Side-chain replacements in a minibinder against CsgH

The starting design is a 91-residue minibinder that lays one strand and one helix against CsgH, a chaperone for curli-like amyloid fiber formation from Hyphomicrobiales. All structures and binding effects here are computed rather than measured, and may be mistaken.

Target sequence: MTCRIQAEPVAGYLRLQALARSDEDLQGRYLLSLNKHSATGTSRNVQSGSFALRPGQDEILSTVTLDGSAEGHYAADLTLEWYQGSTSCHSP

Starting design: GKIILILLSQSIKLEMEFDLNKISLEEAKRQIFFEAISSIENLSKKAGIKIEFEVAAKDGKIIFELDEENKILRFRAVADVPYYVKVKIKQ

Folding the sequences together gives this model.
């Protein structure tokens, strides 16, 4: 079980994707916590849910598009939990 | 292989606040729109349905608050979506 958060600048925006991958069929739950703190404002985006993974596939758990000014001003944390364990990852 | 249906769910809570002394109302609305729409776009794709934001003051699902005295715009949105996926399994 692995997770990652990909951050991709796209034409004046910053696209974040929470991803999970497993070598076996797994079901579990996830929590994404995304906080943005800039001089002009704040954003708190909390997403949770369940997932079902197939072997050898990246699963997109969530996609969030931020304004390009968020670069350098955000923190994202992703936690996955399944019956055998848990894992977490962050961005940046 | 046998196909089964697995019930999944996703919940989104988005809260945003803007200092209108430092950002225009129009720009704040633009940032709200992009973050809110992208946050549910993946849900709509997974659920195979079109998810629309609904403004319902009594339910509190989408709230815009303008504090004119302090020049603050606040936004809150909540969505909870159950959906099914088809999974092909080996026997």
């Amino acid at each position: 079980m692995t997770c990652r958060i990909q951050a991709e600048p796209v034409a004046g925006y910053l696209r974040l994707q929470a991803l999970a991958r497993s070598d076996e069929d797994l079901q579990g739950r996830y929590l994404l916590s995304l906080n943005k703190h800039s001089a002009t404002g704040t954003s708190r985006n909390v997403q949770s849910g369940s997932f079902a993974l197939r072997p050898g596939q990246d699963e997109i758990l969530s996609t969030v598009t931020l304004d390009g000014s968020a670069e350098g001003h955000y923190a994202a944390d992703l936690t996955l939990e399944w019956y055998q364990g848990s894992t977490s990852c962050h961005s940046p | 292989g046998k196909i089964i249906l697995i019930l999944l769910s996703q919940s989104i809570k988005l809260e945003m606040e803007f200092d209108l002394n430092k950002i225009s109302l129009e720009e704040a609305k633009r940032q709200i729109f992009f973050e809110a729409i992208s946050s549910i776009e993946n849900l709509s794709k997974k659920a195979g349905i079109k998810i629309e934001f609904e403004v319902a003051a009594k339910d509190g699902k989408i709230i815009f608050e303008l504090d004119e005295e302090n020049k603050i715009l606040r936004f809150r949105a909540v969505a909870d979506v159950p959906y099914y996926v088809k999974v092909k399994i080996k026997q």

The binder's first strand, from Ser9 to Asp19, pairs backbone to backbone with the target stretch running from Ser50 back to Thr40. Its first helix lies along target Ile60 to Asp67 and also reaches target Tyr13, Lys36 and Asn45. Near the binder's C-terminus, Val87 and Lys88 meet target Arg54. Each step modifies the best design so far, called the incumbent, and is compared with it.

Step 1 makes the replacements E17K and K88Y. Binder Glu17 pairs with the backbone of target Thr42, and binder Lys88 makes a backbone hydrogen bond to target Arg54. As for this pair, the binder is predicted to end up binding worse. Lys17 keeps the pairing, but Tyr88 has no stable contact, and binder Leu8 and Ser9 lose contacts around target Ser50. That end of the interface seems to loosen.

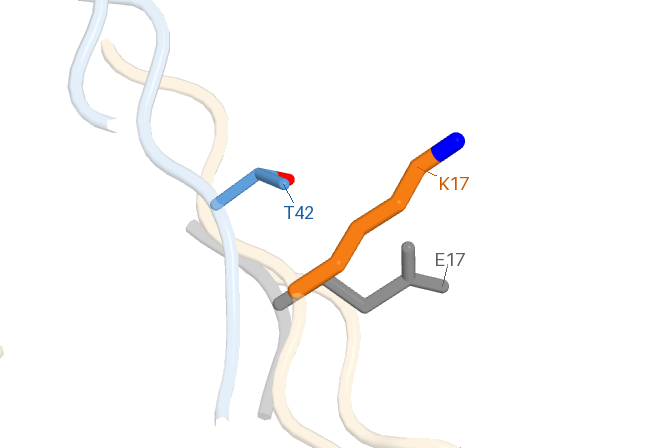
E17K beside target Thr42, with the old side chain in gray, the new one in orange and the target in blue. Each close-up shows one of several predicted models, with close polar atoms joined by dashes; some don't hold up in repeat predictions, and the text doesn't count them.

Step 2 combines Q10I, K13D and M16W. In the binder, Gln10 hydrogen-bonds to target Tyr30 and Gln47, Lys13 pairs with target Val46, and Met16 rests on target Ser43. With these in place, predicted binding rises, and all three are carried forward. Ile10 makes only light contact, Asp13 and Trp16 keep their predecessors' partners, and binder Glu35 gains a salt bridge to target Lys36. Removing a positive charge near target Arg44 may help, as may the broad indole ring, but no replacement is tested alone.

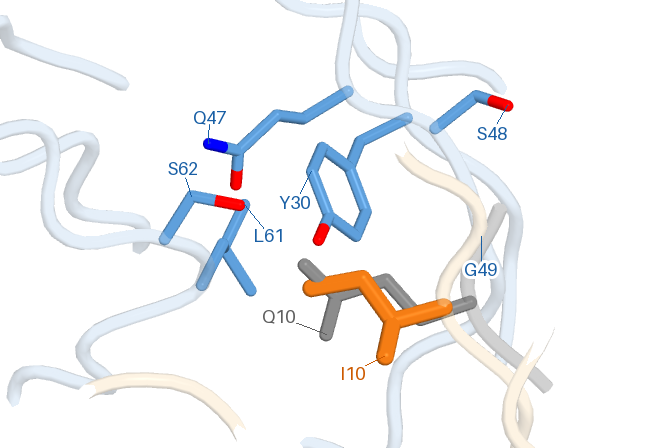
Q10I among target Tyr30, Gln47, Ser48, Gly49 and Leu61.

Step 3 tries I6V, I10M and A36V. Binder Ile6 leans on target Gln27, Ile10 grazes the patch around target Tyr30, and Ala36 has no lasting contact. Probably, the set leaves the modelled binder holding the target far less tightly. Val6 loses its contact, Met10 and Val36 add nothing firm, and the binder's C-terminal strand releases target Arg54. Shortening residue 6 may contribute, as may putting a β-branched valine in the helix.

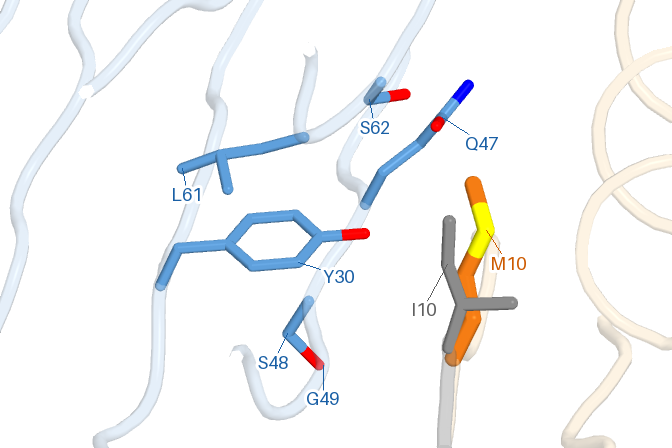
I10M with target Tyr30, Gln47, Ser48 and Gly49.

Step 4 introduces I6K, E15T and F34T. Binder Ile6 touches target Gln27, Glu15 forms a salt bridge with target Arg44, and Phe34 lies against target Tyr13, Thr65 and Asp67. The binder bearing these replacements is predicted to stick far worse than the incumbent. Lys6 hydrogen-bonds to target Gln27, but Thr15 keeps only the backbone pairing and Thr34 reaches only target Tyr13. Losing both a charge pair and aromatic packing plausibly outweighs the new bond.

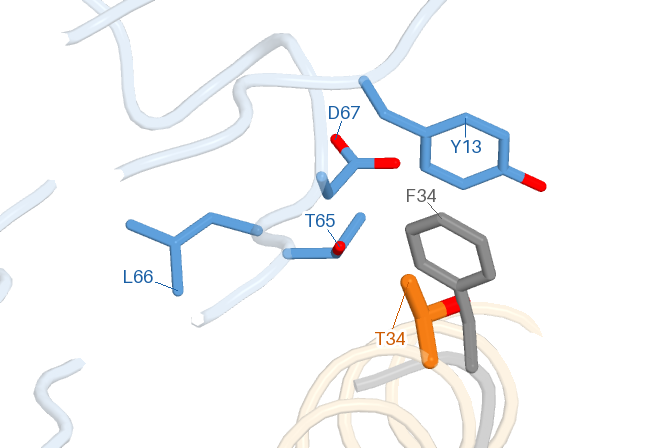
F34T with target Tyr13, Thr65, Leu66 and Asp67.

Step 5 makes D13E, S39V and D59G. Binder Asp13 pairs with target Val46, Ser39 brushes target Asn45 and Gln47, and Asp59 sits in a loop without a target partner. Per the model, the combination probably impairs recognition of the target. Glu13 gains a salt bridge to target Arg44 and Val39 stays in light contact, while binder Ser9 loses its pairing with target Ser50. The local contacts do not explain the decline.

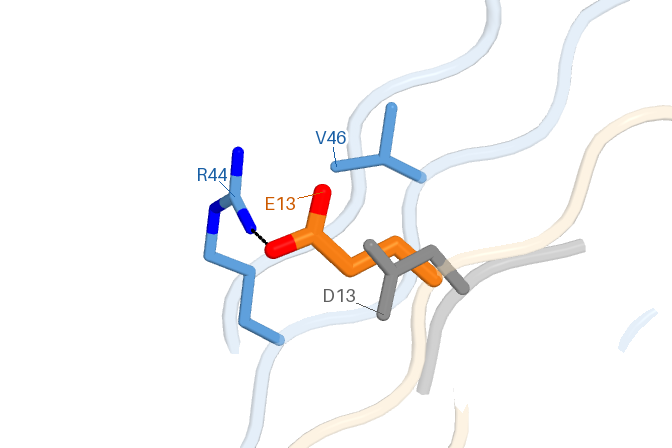
D13E with target Arg44 and Val46.

Step 6 brings F18L and D19P. Binder Phe18 skims target Thr40 and Gly41, and binder Asp19 pairs with the backbone of that threonine. As for these replacements, the binder ends up with weaker predicted binding. Leu18 remains peripheral, and Pro19 rests against the target loop without the backbone bond. Proline has no amide hydrogen and restricts the backbone, which may cut the pairing short.

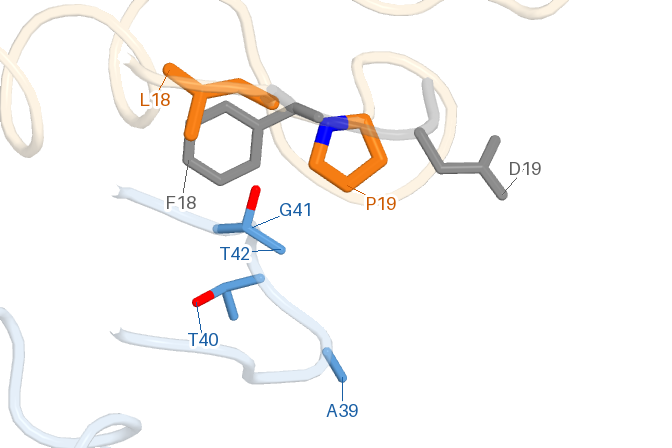
D19P and F18L with target Ala39, Thr40, Gly41 and Thr42.

Step 7 applies I6Y, K22Q and E35P. Binder Ile6 and Lys22 touch target Gln27 and Thr40 respectively, while binder Glu35 bridges to target Lys36 and contacts target Leu66 and Asp67. With these in place, computed binding falls sharply. Tyr6 and Gln22 broaden their contacts, but Pro35 retains only target Leu66, and salt bridges along the helix disappear. Distortion of the helix by proline is a likely cause.

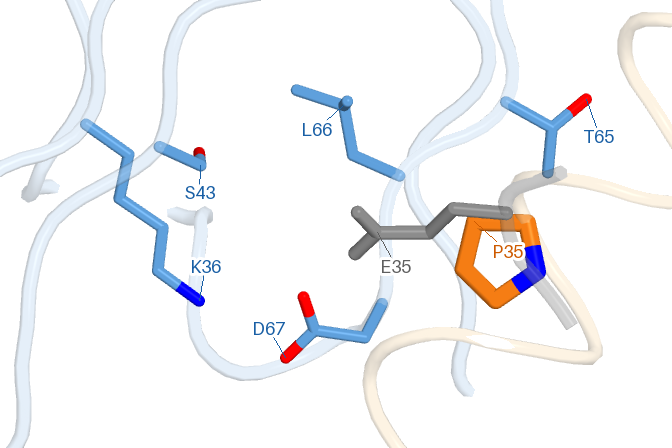
E35P with target Lys36, Ser43, Thr65, Leu66 and Asp67.

Step 8 tests I10Y, I12M and D13W. Binder Ile10 lies loosely by target Tyr30, Ile12 rests on target Gln47, and Asp13 pairs with target Val46. The trio is expected to leave the binder bound less tightly. Tyr10 settles against target Tyr30 and Gly49, and the other two keep their partners, but binder Ile6 and Leu8 lose their packing. The added bulk may displace the start of the strand.

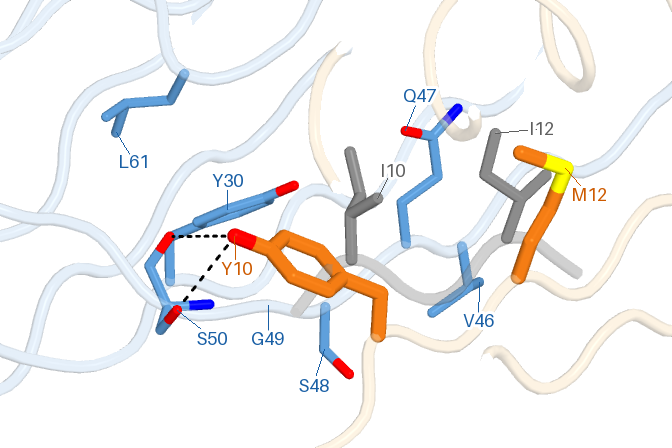
I10Y and I12M with target Tyr30, Gln47, Gly49 and Ser50.

Step 9 makes I10L, E15P and E35D. Binder Ile10 has only glancing contacts, Glu15 holds target Arg44 by both backbone and side chain, and Glu35 bridges to target Lys36. The binder bearing this set is predicted to stick far worse than the incumbent. No reliable bound arrangement emerges, so new contacts cannot be described. A proline in the middle of the paired strand is the most plausible culprit.

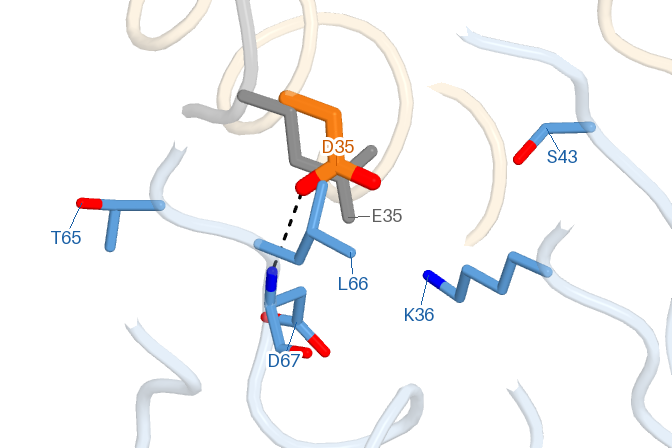
E35D with target Lys36, Ser43, Thr65, Leu66 and Asp67.

Step 10 combines I6L, L8I and K22L. Binder Ile6 meets target Gln27, Leu8 covers target Ser50 and Phe51, and Lys22 meets target Thr40. Per the model, these changes probably impair recognition severely. Leu22 keeps its contact, but Leu6 hardly reaches the target, Ile8 misses target Phe51, and binder Ser9 loses its hydrogen bonds to target Ser50. Since leucine and isoleucine are isomers, this region may be sensitive to side-chain shape.

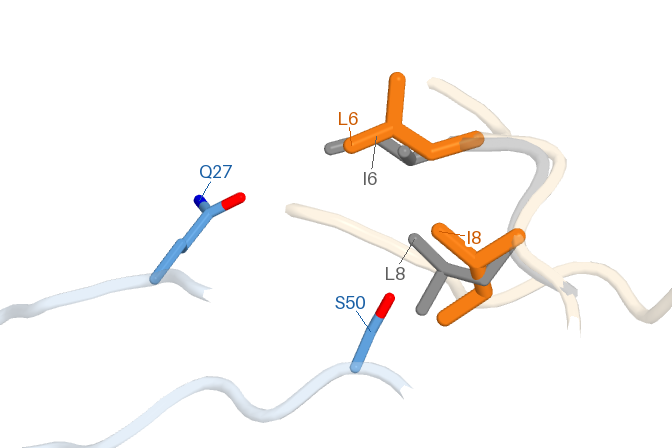
L8I and I6L with target Gln27 and Ser50, the old binder overlaid on the new pose.

Step 11 pairs S9T with L14S. Binder Ser9 makes backbone hydrogen bonds with target Ser50, and binder Leu14 lies against target Asn45. As for this pair, the modelled binder ends up binding far worse. Thr9 keeps the bonds, Ser14 adds one to target Asn45, and binder Ile6 slips off target Gln27. These small shifts do not account for so large a drop.

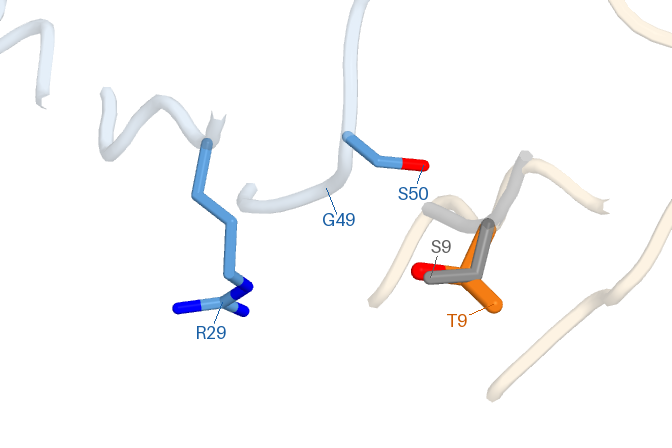
S9T with target Arg29, Gly49 and Ser50.

Step 12 introduces D13W, I23R and S38T. Binder Asp13 pairs with target Val46, Ile23 sits against target Thr40, and Ser38 against target Thr65. With these in place, predicted binding falls steeply. The binder cannot be placed on the target with confidence, so contacts offer no explanation. A new charge in the loop or β-branching in the helix could be responsible.

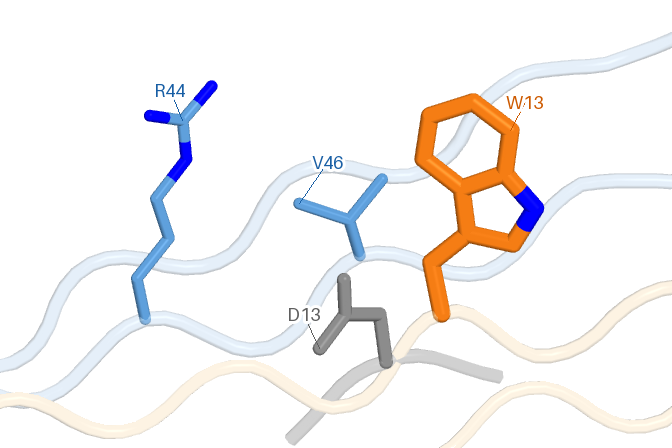
D13W with target Arg44 and Val46.

Step 13 tries I10N and F34P. Binder Ile10 skims the surface near target Tyr30, and binder Phe34 contacts target Tyr13, Thr65 and Asp67. Probably, the two leave the modelled binder attached far less tightly. Asn10 only brushes target Ser48, Pro34 still meets target Tyr13 and Thr65, and binder Ile6 and Leu8 lose their packing. As in step 7, proline may disturb the helix.

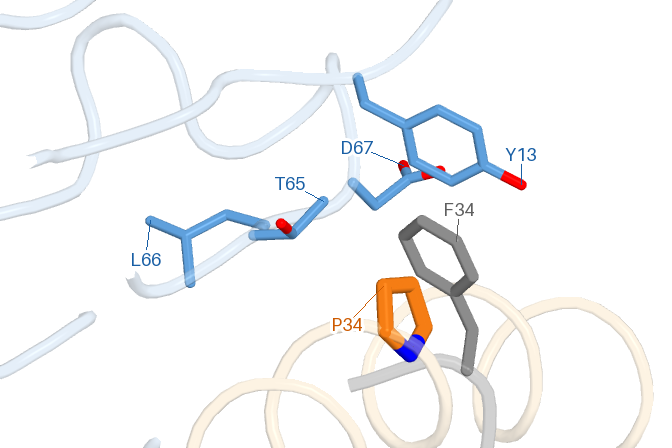
F34P with target Tyr13, Thr65, Leu66 and Asp67.

Step 14 makes D19N and E35N. Binder Asp19 pairs with target Thr40, and binder Glu35 engages target Lys36, Leu66 and Asp67. The binder bearing both is expected to stick worse than the incumbent. Asn19 preserves the pairing, while Asn35 exchanges the glutamate's contacts for a hydrogen bond to the backbone of target Thr65. Binder Arg30 also loses its salt bridge to target Asp67, so lost charge pairing may contribute.

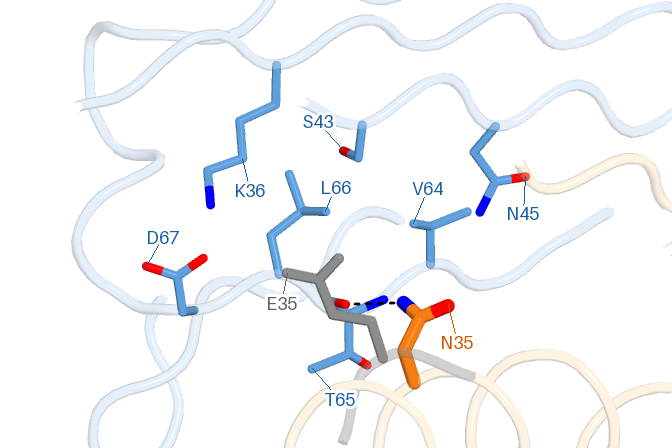
E35N with target Lys36, Thr65, Leu66 and Asp67.

Step 15 combines S9T and E35N, at binder residues that bond to target Ser50 and Lys36 respectively. Per the model, the pair probably impairs recognition greatly. Asn35 hydrogen-bonds to target Asn45 and Thr65, but Thr9 now only grazes the target strand. Both designs containing S9T fare very poorly, which suggests, without isolating it, that threonine fits badly there.

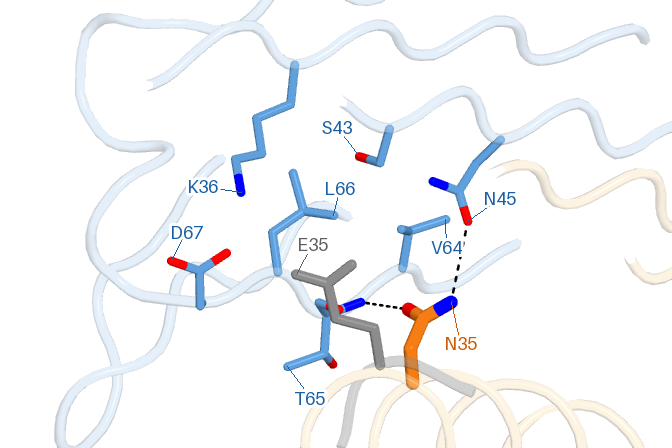
E35N with target Lys36, Ser43, Asn45, Val64 and Thr65.

Step 16 applies I10W and E35Y. Binder Ile10 lightly touches target Tyr30, Ser48, Gly49 and Leu61, and binder Glu35 engages target Lys36, Leu66 and Asp67. As for this pair, the binder is predicted to end up binding better, and both replacements are carried forward. Trp10 lies against target Gln47 and hydrogen-bonds to it. Tyr35 covers target Asn45, Val64 and Leu66 and makes a backbone bond with target Thr65, while binder Trp16 now reaches target Asn45. The rings may suit this partly polar, partly nonpolar surface well enough to offset the lost salt bridges to target Lys36 and Asp67.

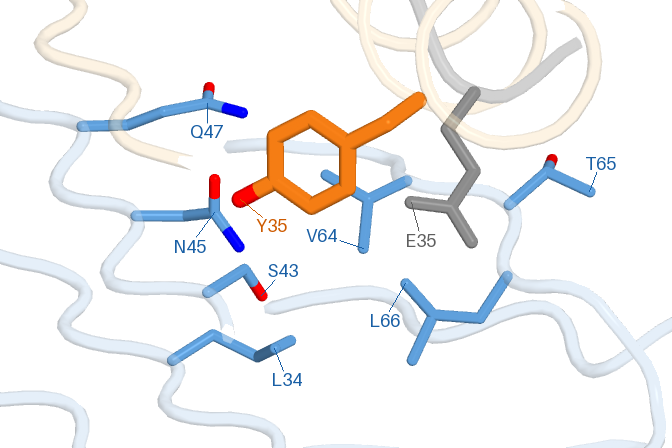
E35Y with target Leu34, Asn45, Val64, Thr65 and Leu66.

Step 17 makes L14S and Y35N. Binder Leu14 and Tyr35 both rest on target Asn45, and the tyrosine extends over target Val64 and Leu66. With these in place, predicted binding stays about level, and the incumbent is kept. Ser14 and Asn35 both hydrogen-bond to target Asn45, and the new asparagine also bonds to target Thr65. Polar contacts may compensate for lost packing, so the tyrosine ring appears dispensable in this combination.

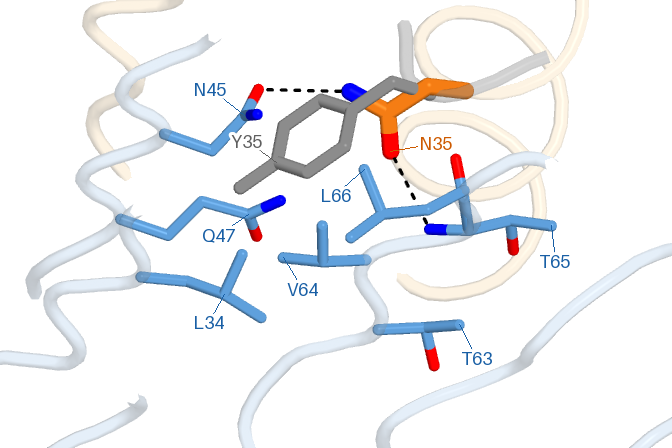
Y35N with target Asn45, Thr63, Val64, Thr65 and Leu66.

Step 18 tests L8Y and S38H. Binder Leu8 covers target Ser50 and Phe51, and binder Ser38 fits against target Val64 while bonding to the backbone of target Thr65. The pair is expected to leave the binder bound far less tightly. Tyr8 loses target Phe51, His38 contacts target Thr65 alone, and binder Trp10 and Trp16 lose their hydrogen bonds to the target. The larger side chains may push the interface out of its close fit.

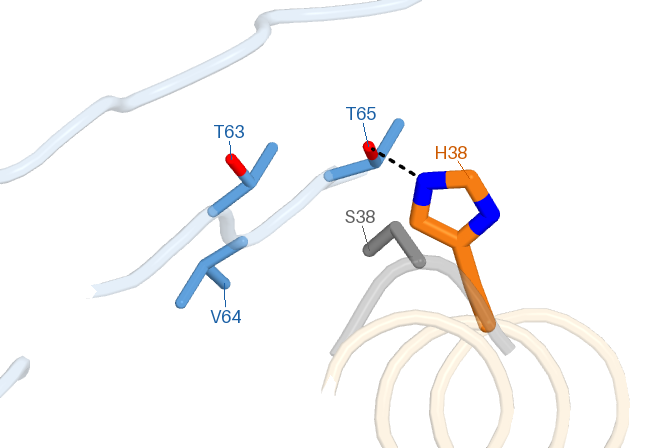
S38H with target Thr63, Val64 and Thr65.

Step 19 introduces D13E, F33Y and N42F. Binder Asp13 pairs with target Val46, Phe33 has no stable target partner, and Asn42 bonds to the backbone of target Leu61 while touching target Ser62. The binder bearing these is predicted to stick far worse than the incumbent. Glu13 and Tyr33 add no contacts, and Phe42 spreads over target Ile60 to Thr63 without the hydrogen bond. Binder Ser39 also loses its bond to target Thr63. Covering polar backbone with a nonpolar ring may be costly, although D13E appears in both this decline and that of step 5.

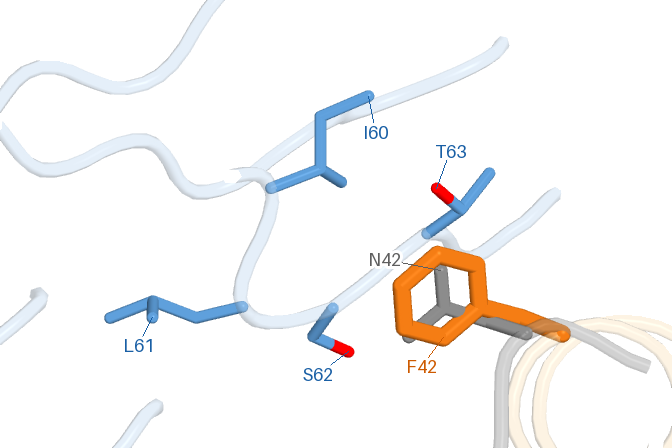
N42F with target Ile60, Leu61, Ser62 and Thr63.

The best design overall comes from step 16 and differs from the start by Q10W, K13D, M16W and E35Y. It is predicted to bind far better than the starting design, and its interface is modelled with confidence.

Final design: GKIILILLSWSIDLEWEFDLNKISLEEAKRQIFFYAISSIENLSKKAGIKIEFEVAAKDGKIIFELDEENKILRFRAVADVPYYVKVKIKQ

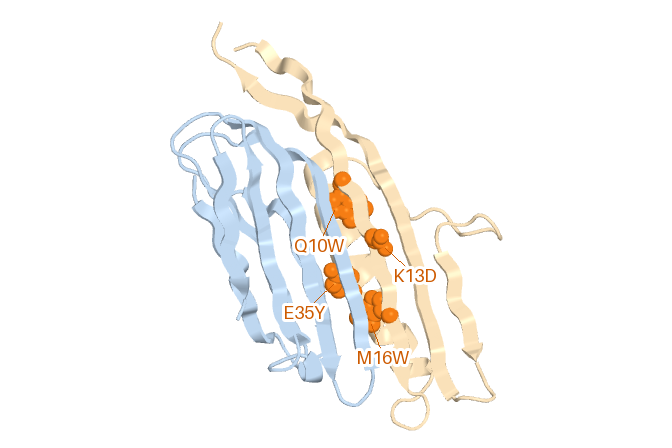
The whole final complex, with the target in pale blue, the binder in pale orange and the side chains that differ from the start as orange spheres.

The predictions favor a binder whose residues 9, 11, 13, 15, 17 and 19 pair without interruption with the backbone of target Ser50 to Thr40. Along that binder strand they favor leucine at 8 against target Phe51, serine at 9, tryptophans at 10 and 16 that both pack and hydrogen-bond with target Gln47 and Asn45, aspartate at 13, and glutamate at 15 opposite target Arg44.

On the binder helix, they favor phenylalanine at 34 against target Tyr13, and compact polar residues at 38, 39 and 42, where the helix bonds to the target backbone. Binder position 35 does well with tyrosine over target Val64 and Leu66, and about as well with asparagine when binder Trp10 and Ser14 accompany it. Binder Val87 and Lys88 complete the interface at target Arg54.

The predictions disfavor proline in the paired strand or the helix, threonine at binder position 9, rings at 38 and 42, and changes that pull binder Leu8 off the target. Because every step changes several residues together, these preferences are inferred from combinations, and none is established for a single replacement.